Student: The target is the hydrogenase assembly protein HypC from the Patescibacteria group. Its site mixes a tryptophan and several leucines with amides and charges of both signs. How does a nanobody cover the greasy parts while satisfying the polar groups beside them?

Target: MCLATPTKVIKIKNQWADVESRNHRHQVSLSLLKNIKIGDYLLIHDDLAIKKVQKKEAEEILNIINEPNR

Starting nanobody: EVQLVESGGGLVQAGGSLRLSCAASGFTFINYDMDWYRQAPGKQRVVVASIFTDGDTYYSNSVKGRFTISRDNAKNTVYLQMNSLKPEDTAVYYCAADDASKRPVTGPDYWGQGTQVTVSS

The predicted pose of the binder on its target:
Amino acid sequence: MCLATPTKVIKIKNQWADVESRNHRHQVSLSLLKNIKIGDYLLIHDDLAIKKVQKKEAEEILNIINEPNR
Amino acid sequence: EVQLVESGGGLVQAGGSLRLSCAASGFTFINYDMDWYRQAPGKQRVVVASIFTDGDTYYSNSVKGRFTISRDNAKNTVYLQMNSLKPEDTAVYYCAADDASKRPVTGPDYWGQGTQVTVSS
Repeated sequence: MCLATPTKVIKIKNQWADVESRNHRHQVSLSLLKNIKIGDYLLIHDDLAIKKVQKKEAEEILNIINEPNR
Repeated sequence: EVQLVESGGGLVQAGGSLRLSCAASGFTFINYDMDWYRQAPGKQRVVVASIFTDGDTYYSNSVKGRFTISRDNAKNTVYLQMNSLKPEDTAVYYCAADDASKRPVTGPDYWGQGTQVTVSS
């Protein structure tokens, strides 16, 4: 099972967001979600944000994924 | 009364082009970011292109390099030039408007009725 890595919102411009994961930034659509703000963590499929993840849960997942520092 | 009226949809063969237009009235056009959304059969409606009041444009990866959004503030009109069309571009295309000053962002304030684009192989 491949789970999407939580990605942090760093900029919002209407229905679009710039997100960042592991120093990679890219643009995603917020068309499927509501009430997203800077600092939220999102699960992304292609370039669509499909779900907001709670900050604590996102940080736990990221700590696990990033523990063998790459 | 606010109106967004799309036109230019139709049936086209794969590899072809279409130009969509959206005539806007009833609001101060230059204060609104303008969007094109599409809804494919059985799918949710998603934004494919936006043009902001400052002239910046954003595109979904699925259309980047093939579609071009533009606006003519003198005619209160937004356009979507769609080139190199693929069957997966088949959808109802909607024009939408977002108040550029509104916070927090809750989605478009106004929607058009939609225009059908069908791309055959």

Tutor: The starting binder lays its framework against target Ser31 and Leu32, its CDR2 against Lys13 and Trp16, and its CDR3 against Asn14 and Gln15. Numbering is sequential along each chain, not an antibody scheme. Every structure and effect described here comes from computational prediction, not measurement.

Student: Binder Asp33 hydrogen-bonds to target Asn14, Phe52 rests on target Lys13 and Asn14, and Asp98 touches Asn14 and bonds to target Gln15. Will Asp33→Ala + Phe52→Leu + Asp98→Tyr let the binder engage more strongly?

Tutor: No, less strongly, by prediction. Ala33 only grazes Asn14, Leu52 keeps just Lys13, and Tyr98 lies against both target amides without bonding. Losing hydrogen bonds may be the cost, though the edits cannot be separated.

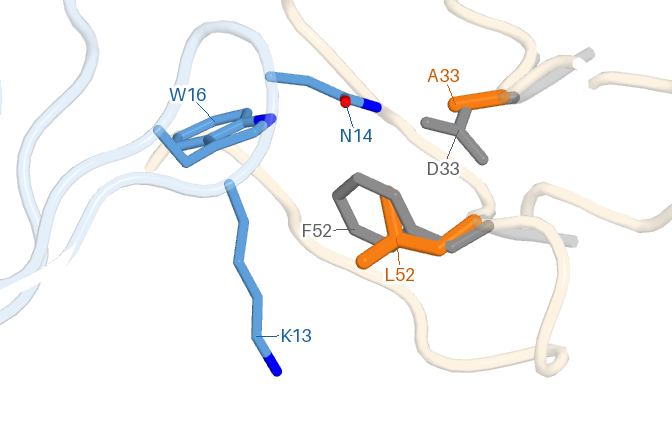
Phe52→Leu and Asp33→Ala near target Lys13, Asn14 and Trp16, with old side chains gray, new ones orange and target residues blue. Here and below, any dashes link polar atoms that lie close in one sampled model; a bond that most other predictions lack is treated as absent in the text.

Student: Is complex formation favoured by Asp98→Thr alone, replacing that CDR3 partner of target Asn14 and Gln15?

Tutor: Favoured in the prediction, so this variant becomes the baseline. Thr98 only brushes Asn14, and binder Pro108 leaves Gln15. The contacts do not explain the gain; perhaps a neutral side chain costs less to withdraw from water than a carboxylate.

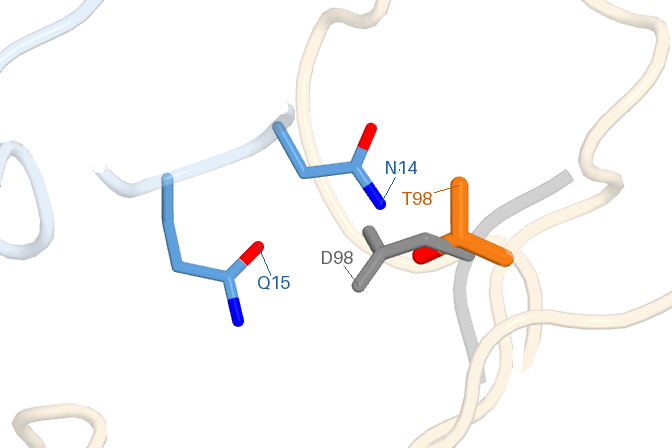
Asp98→Thr beside target Asn14 and Gln15.

Student: Binder Asp35 has no lasting contact, Tyr58 covers target Lys13, Trp16 and Gln27, and Val105 touches target Asn14. Which way does Asp35→Tyr + Tyr58→Trp + Val105→Asp shift affinity?

Tutor: Sharply downward, as predicted affinity goes. The binder has no reliable placement, so there are no new contacts to interpret. The larger rings might crowd the interface, but that is conjecture.

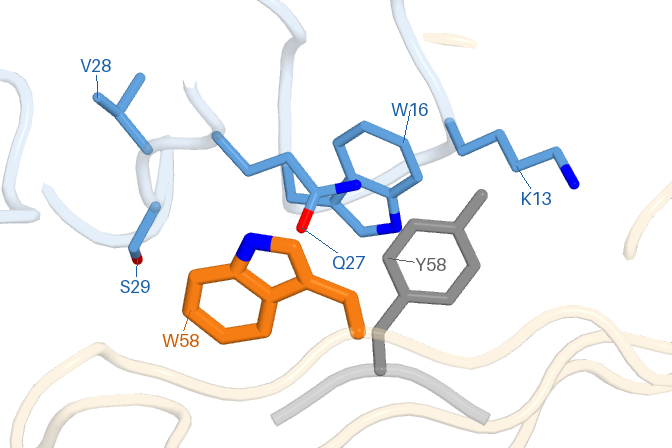
Tyr58→Trp with target Lys13, Trp16, Gln27 and Ser29.

Student: In CDR2, Phe52 now touches target Lys13, Asn14 and Trp16, Asp56 pairs with Lys13, and Tyr59's backbone bonds to target Gln27. Will Phe52→Trp + Asp56→Gln + Tyr59→Met strengthen engagement?

Tutor: No, modelled binding is far weaker. Trp52 keeps the same neighbours, but Gln56 disengages and Met59 merely skims Trp16. Binder Asp54 and Tyr58 also release Lys13. A broad loosening of CDR2 seems plausible, with no single edit clearly responsible.

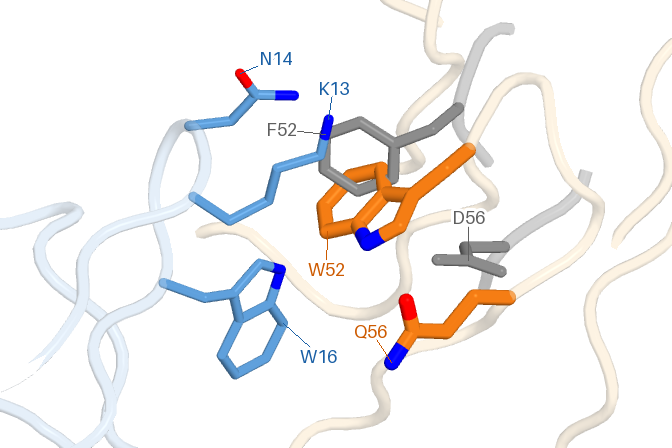
Phe52→Trp and Asp56→Gln near target Lys13, Asn14 and Trp16.

Student: Tyr58→Ala removes the ring lying on target Lys13, Trp16 and Gln27. Is the complex favoured or disfavoured?

Tutor: Neither; predicted formation is about the same. Ala58 still touches Trp16, and binder Tyr37 gains a hydrogen bond to target Gln15. The ring appears dispensable here, but the baseline stays, as it does after any tie.

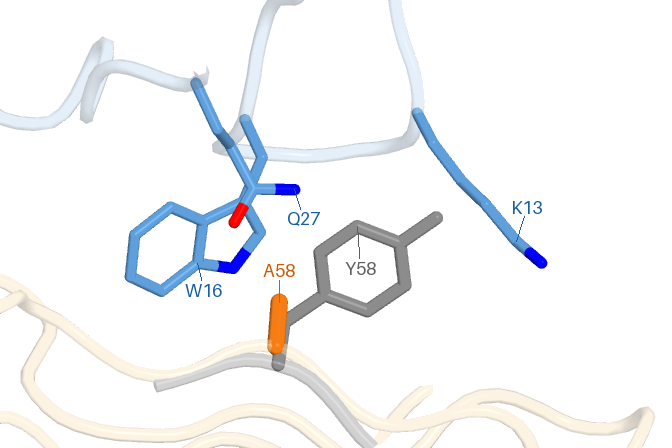
Tyr58→Ala against target Lys13, Trp16 and Gln27.

Student: Where does affinity move with Phe52→Pro + Tyr58→Arg + Val105→Gln? Both old rings touch target Lys13 and Trp16, and the valine touches Asn14.

Tutor: In neither direction, by prediction. Pro52 retains only Lys13. Arg58 lies on target Trp16 and Gln27 and forms a salt bridge with Asp18, but approaches the target's positive Lys11. Gln105 bonds to target Gln15 and the backbone of Asn35 and Ile36. Gains and costs may cancel.

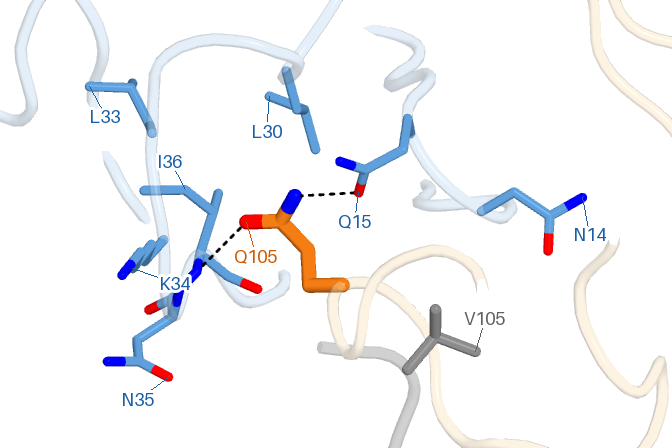
Val105→Gln among target Asn14, Gln15, Leu30, Asn35 and Ile36.

Student: Will Asp33→Tyr + Phe52→Asn + Tyr59→Thr give a stronger hold? They replace, respectively, a hydrogen-bond partner of target Asn14, the ring over target Lys13, Asn14 and Trp16, and a backbone partner of target Gln27.

Tutor: No, a far weaker one is expected, and no trustworthy arrangement of the complex emerges. Adding bulk beside Asn14 while removing two CDR2 rings may spoil the fit.

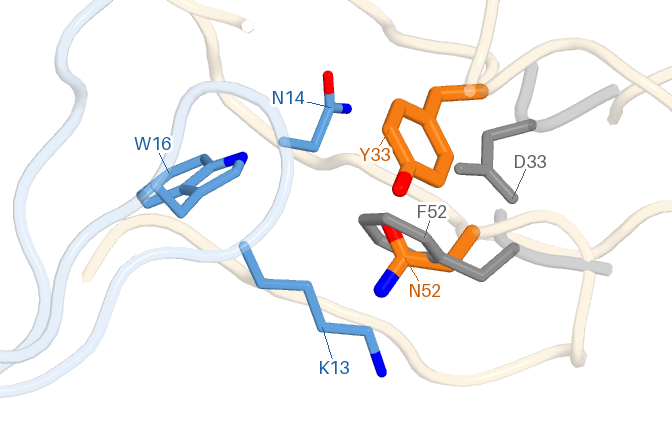
Phe52→Asn and Asp33→Tyr with target Lys13, Asn14 and Trp16.

Student: Does Phe52→Leu by itself, facing target Lys13, Asn14 and Trp16, favour the complex?

Tutor: Computed formation is essentially unaffected. Leu52 keeps Lys13 and Asn14. Binder Asp35 takes over from Asp33 in bonding to Asn14, and binder Asp54 loses its salt bridge. Leucine seems sufficient, which points to the accompanying edits, or the combination, in the first variant's decline.

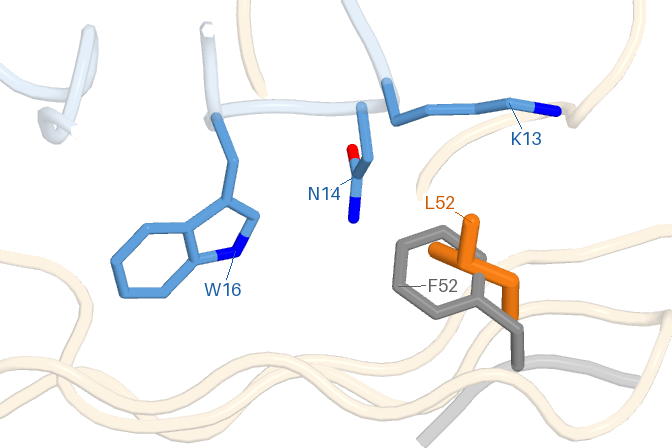
Phe52→Leu beside target Lys13, Asn14 and Trp16.

Student: Binder Tyr59 meets target Gln27 through its backbone. Which way does Tyr59→Leu shift affinity?

Tutor: Downward; predicted affinity drops. Leu59 preserves that bond, but binder Asp33 loses its bond to target Asn14, and Phe52 leaves target Trp16. The tyrosine may support the shape of the binding face indirectly, consistent with both earlier variants that replace it.

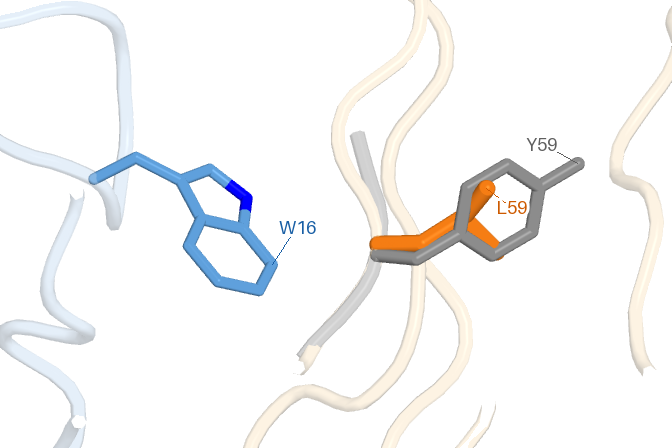
Tyr59→Leu near target Trp16.

Student: Phe52→His + Tyr58→His + Val105→Asp changes the rings over target Lys13 and Trp16 and the valine on Asn14. Is engagement stronger?

Tutor: No, about as strong in the model. His58 keeps the tyrosine's partners, His52 holds only Lys13, and Asp105 touches target Asn35 and bonds to the Ile36 backbone. Since Asp105 is tolerated here, it probably does not explain the earlier steep drop alone.

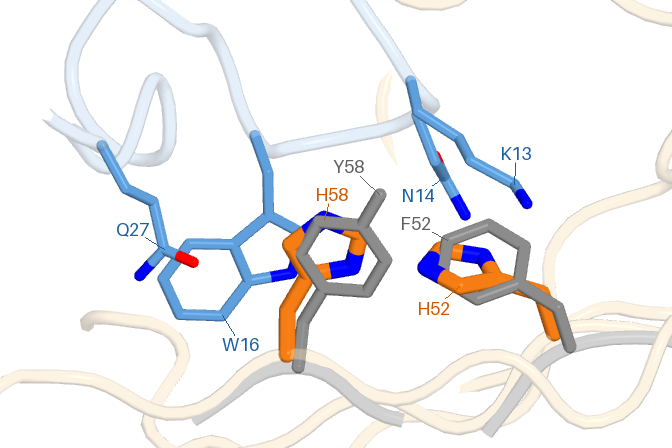
Tyr58→His and Phe52→His with target Lys13, Asn14, Trp16 and Gln27.

Student: Binder Asp33 bonds to target Asn14, Tyr58 spans target Lys13, Trp16 and Gln27, and Gly107 has no stable partner. Is formation favoured by Asp33→Asn + Tyr58→Arg + Gly107→Glu?

Tutor: Favoured, by prediction, and all three join Thr98 in the baseline. Arg58 lies on Trp16, while Asn33 only grazes Asn14 and Glu107 just reaches target Lys34. A cation suits an aromatic face and a carboxylate suits lysine, but these sparse contacts leave the cause uncertain.

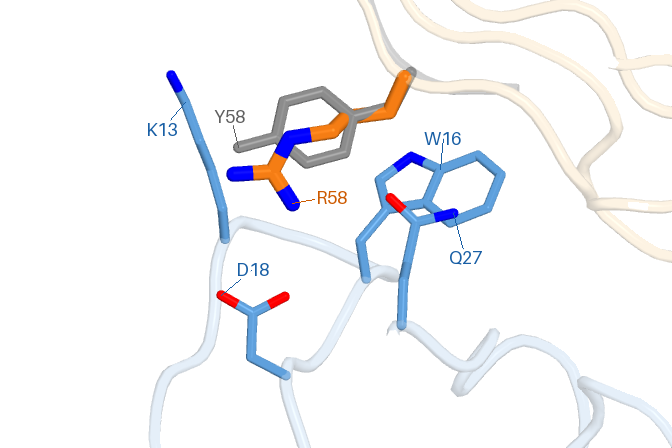
Tyr58→Arg among target Lys13, Trp16, Asp18 and Gln27.

Student: Phe52 still touches target Lys13, Asn14 and Trp16, whereas Arg103 and Pro104 in CDR3 make no persistent contact. How does Phe52→Tyr + Arg103→Pro + Pro104→Glu shift affinity?

Tutor: Upward in the prediction, and these edits are carried forward too. Tyr52 rests on Lys13 and bonds to its backbone. Binder Pro103 and Lys102 bond to Asn14 through their main chains, while Glu104 skims target Ile12. Moving the proline may reshape CDR3 around Asn14, though the new hydroxyl could also contribute.

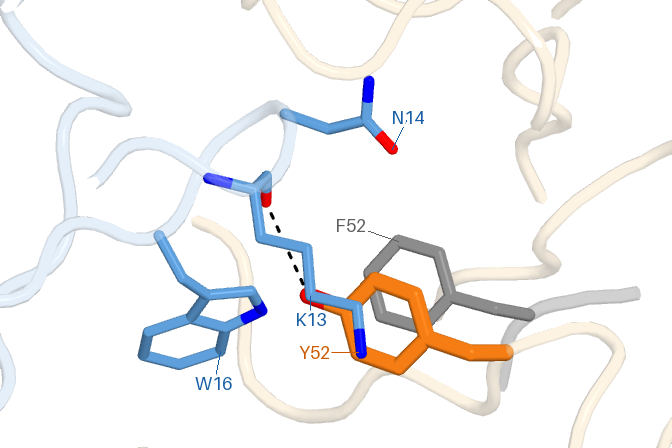
Phe52→Tyr beside target Lys13, Asn14 and Trp16.

Student: In this baseline, Arg58 lies on target Trp16 and pairs with Asp18. Binder Asp99 brushes target Asn14, to which Val105's backbone bonds. Will Arg58→Phe + Asp99→Val + Val105→His strengthen binding?

Tutor: No, it is predicted to weaken. Phe58 touches target Lys13 and Trp16, and Val99 has no steady partner. His105 bonds to the backbone of target Leu30, Leu33 and Ile36, but binder Asn33 and Asp35 lose their bonds to target Asn14 and Gln15. The new contacts apparently cannot repay those losses and that of the Asp18 pairing.

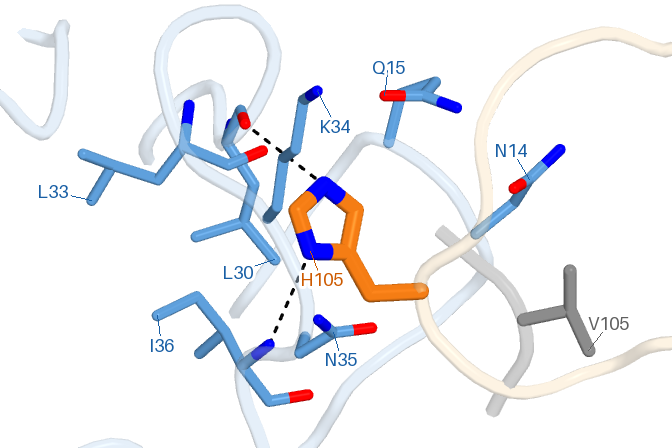
Val105→His among target Gln15, Leu30, Leu33, Lys34 and Ile36.

Student: Binder Asp35 now hydrogen-bonds to target Gln15. Does Asp35→Ser favour or disfavour the complex?

Tutor: Neither, as computed. Ser35 bonds to the same glutamine, suggesting that a small polar group suffices without the charge.

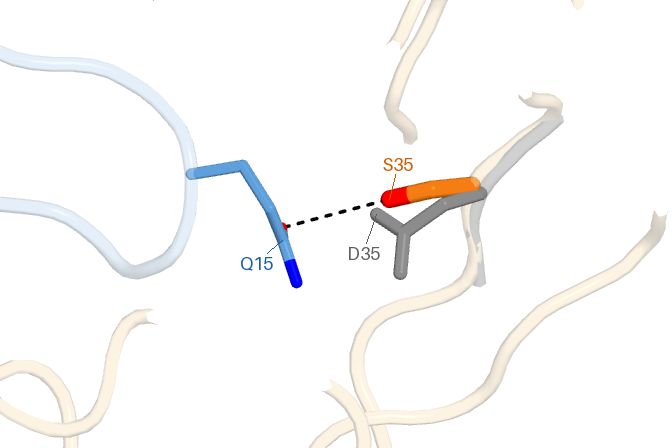
Asp35→Ser beside target Gln15.

Student: Tyr52 bonds to the backbone of target Lys13, Thr98 touches target Asn14, and Glu107 rests against target Lys34. Where does reverting them, Tyr52→Phe + Thr98→Asp + Glu107→Gly, take affinity?

Tutor: Downward, by prediction. Phe52 touches Lys13 and Asn14 without the backbone bond, and Gly107 leaves Lys34. Asp98 bonds to Asn14 while binder Asn33 stops doing so. This agrees with the earlier preference for Thr98, without showing each reversal's share.

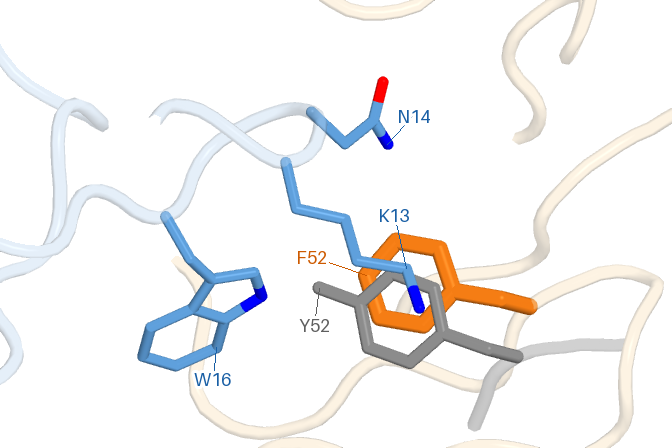
Tyr52→Phe near target Lys13, Asn14 and Trp16.

Student: Binder Pro103 holds target Asn14 through its backbone. Will Pro103→Leu let it engage more strongly?

Tutor: No, about as strongly in the model. Leu103 keeps those bonds and adds contact with target Lys13. Main-chain bonding can survive a side-chain swap, so proline itself seems unnecessary.

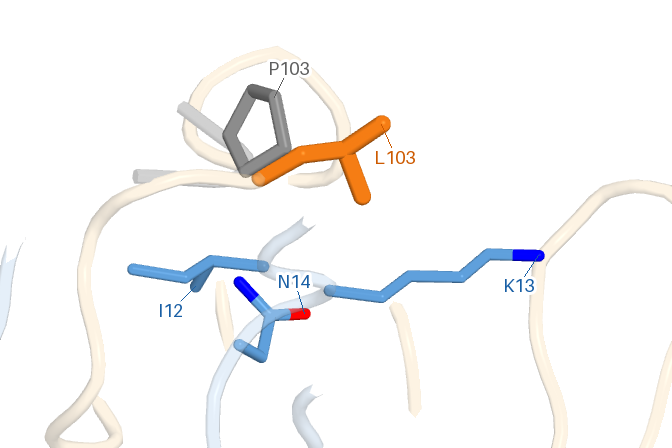
Pro103→Leu alongside target Ile12, Lys13 and Asn14.

Student: Is formation favoured by Arg58→Tyr, replacing the partner of target Trp16 and Asp18?

Tutor: Disfavoured, the prediction says. Tyr58 covers target Trp16 and Gln27 but makes no salt bridge, and binder Tyr59 loses its backbone bond to Gln27. This isolates an advantage for arginine in this baseline, plausibly from positive charge near the indole and Asp18.

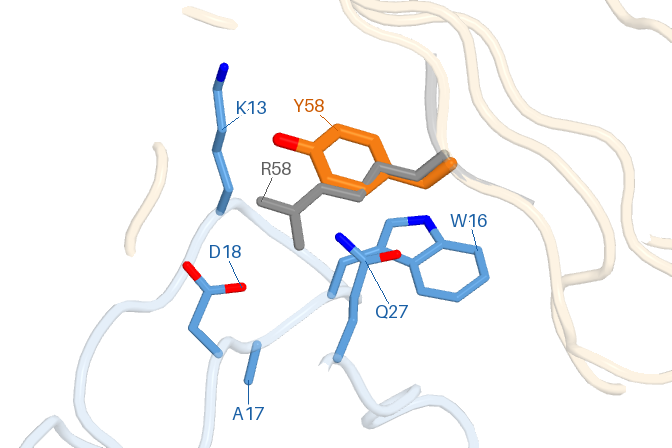
Arg58→Tyr among target Lys13, Trp16, Asp18 and Gln27.

Student: Binder Asp35 bonds to target Gln15, Arg58 meets target Trp16 and Asp18, and Lys102's backbone bonds to target Asn14. Which way does Asp35→Ser + Arg58→Lys + Lys102→Arg move affinity?

Tutor: Neither way; expected affinity is about unchanged. Ser35 and Arg102 preserve their predecessors' bonds. Lys58 lies on target Trp16 and Gln27 without bridging to Asp18, so the charge may matter more than that particular pair. New bonds from binder Thr98 and Thr106 to Gln15 could also compensate.

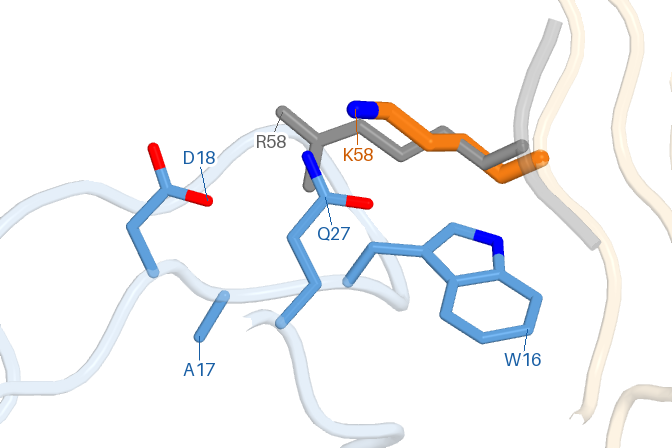
Arg58→Lys with target Trp16, Ala17, Asp18 and Gln27.

Student: Which design comes out best overall?

Tutor: The baseline carrying Asp33→Asn + Phe52→Tyr + Tyr58→Arg + Asp98→Thr + Arg103→Pro + Pro104→Glu + Gly107→Glu. It is predicted to bind far better than the start, with a confidently modelled interface.

Its sequence: EVQLVESGGGLVQAGGSLRLSCAASGFTFINYNMDWYRQAPGKQRVVVASIYTDGDTRYSNSVKGRFTISRDNAKNTVYLQMNSLKPEDTAVYYCAATDASKPEVTEPDYWGQGTQVTVSS

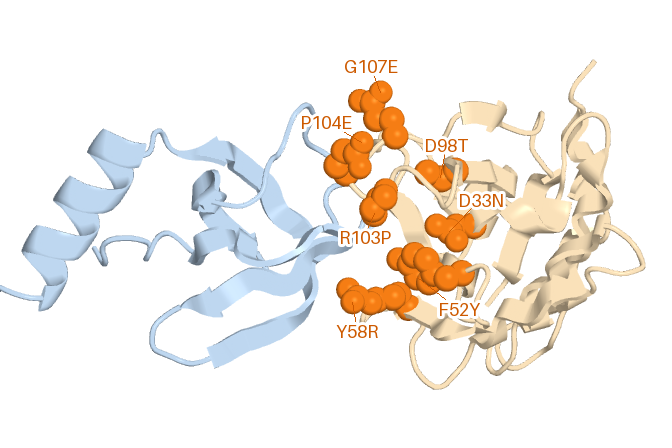
The whole final complex, with the target pale blue, the binder pale orange and side chains that differ from the start as orange spheres.

Student: What does this target want from a binder?

Tutor: The predictions favour hydrogen-bond partners around target Asn14 and Gln15, supplied by binder Asn33, Ser50, aspartate or serine at 35, and the CDR3 backbone at 102, 103 and 105. Nearby at 98, they prefer threonine to aspartate.

Over target Trp16 and beside Asp18, they favour a long positive side chain at binder position 58. Binder Tyr52 and Asp56 hold target Lys13, and Glu107 meets target Lys34, although none has an isolated benefit. The binder's framework covers the rest, with Gln44, Val46 and Val47 around target Ser31 and Leu32, and Asn61 on target Asp47.

The predictions argue for keeping binder Tyr59 and against returning an aromatic to 58 in the final design. Bulky rings at binder 33 or 35 also deserve caution, though that evidence comes only from combined edits. Extra contacts alone are no sign of progress, particularly when they displace bonds to the target's Asn14 and Gln15.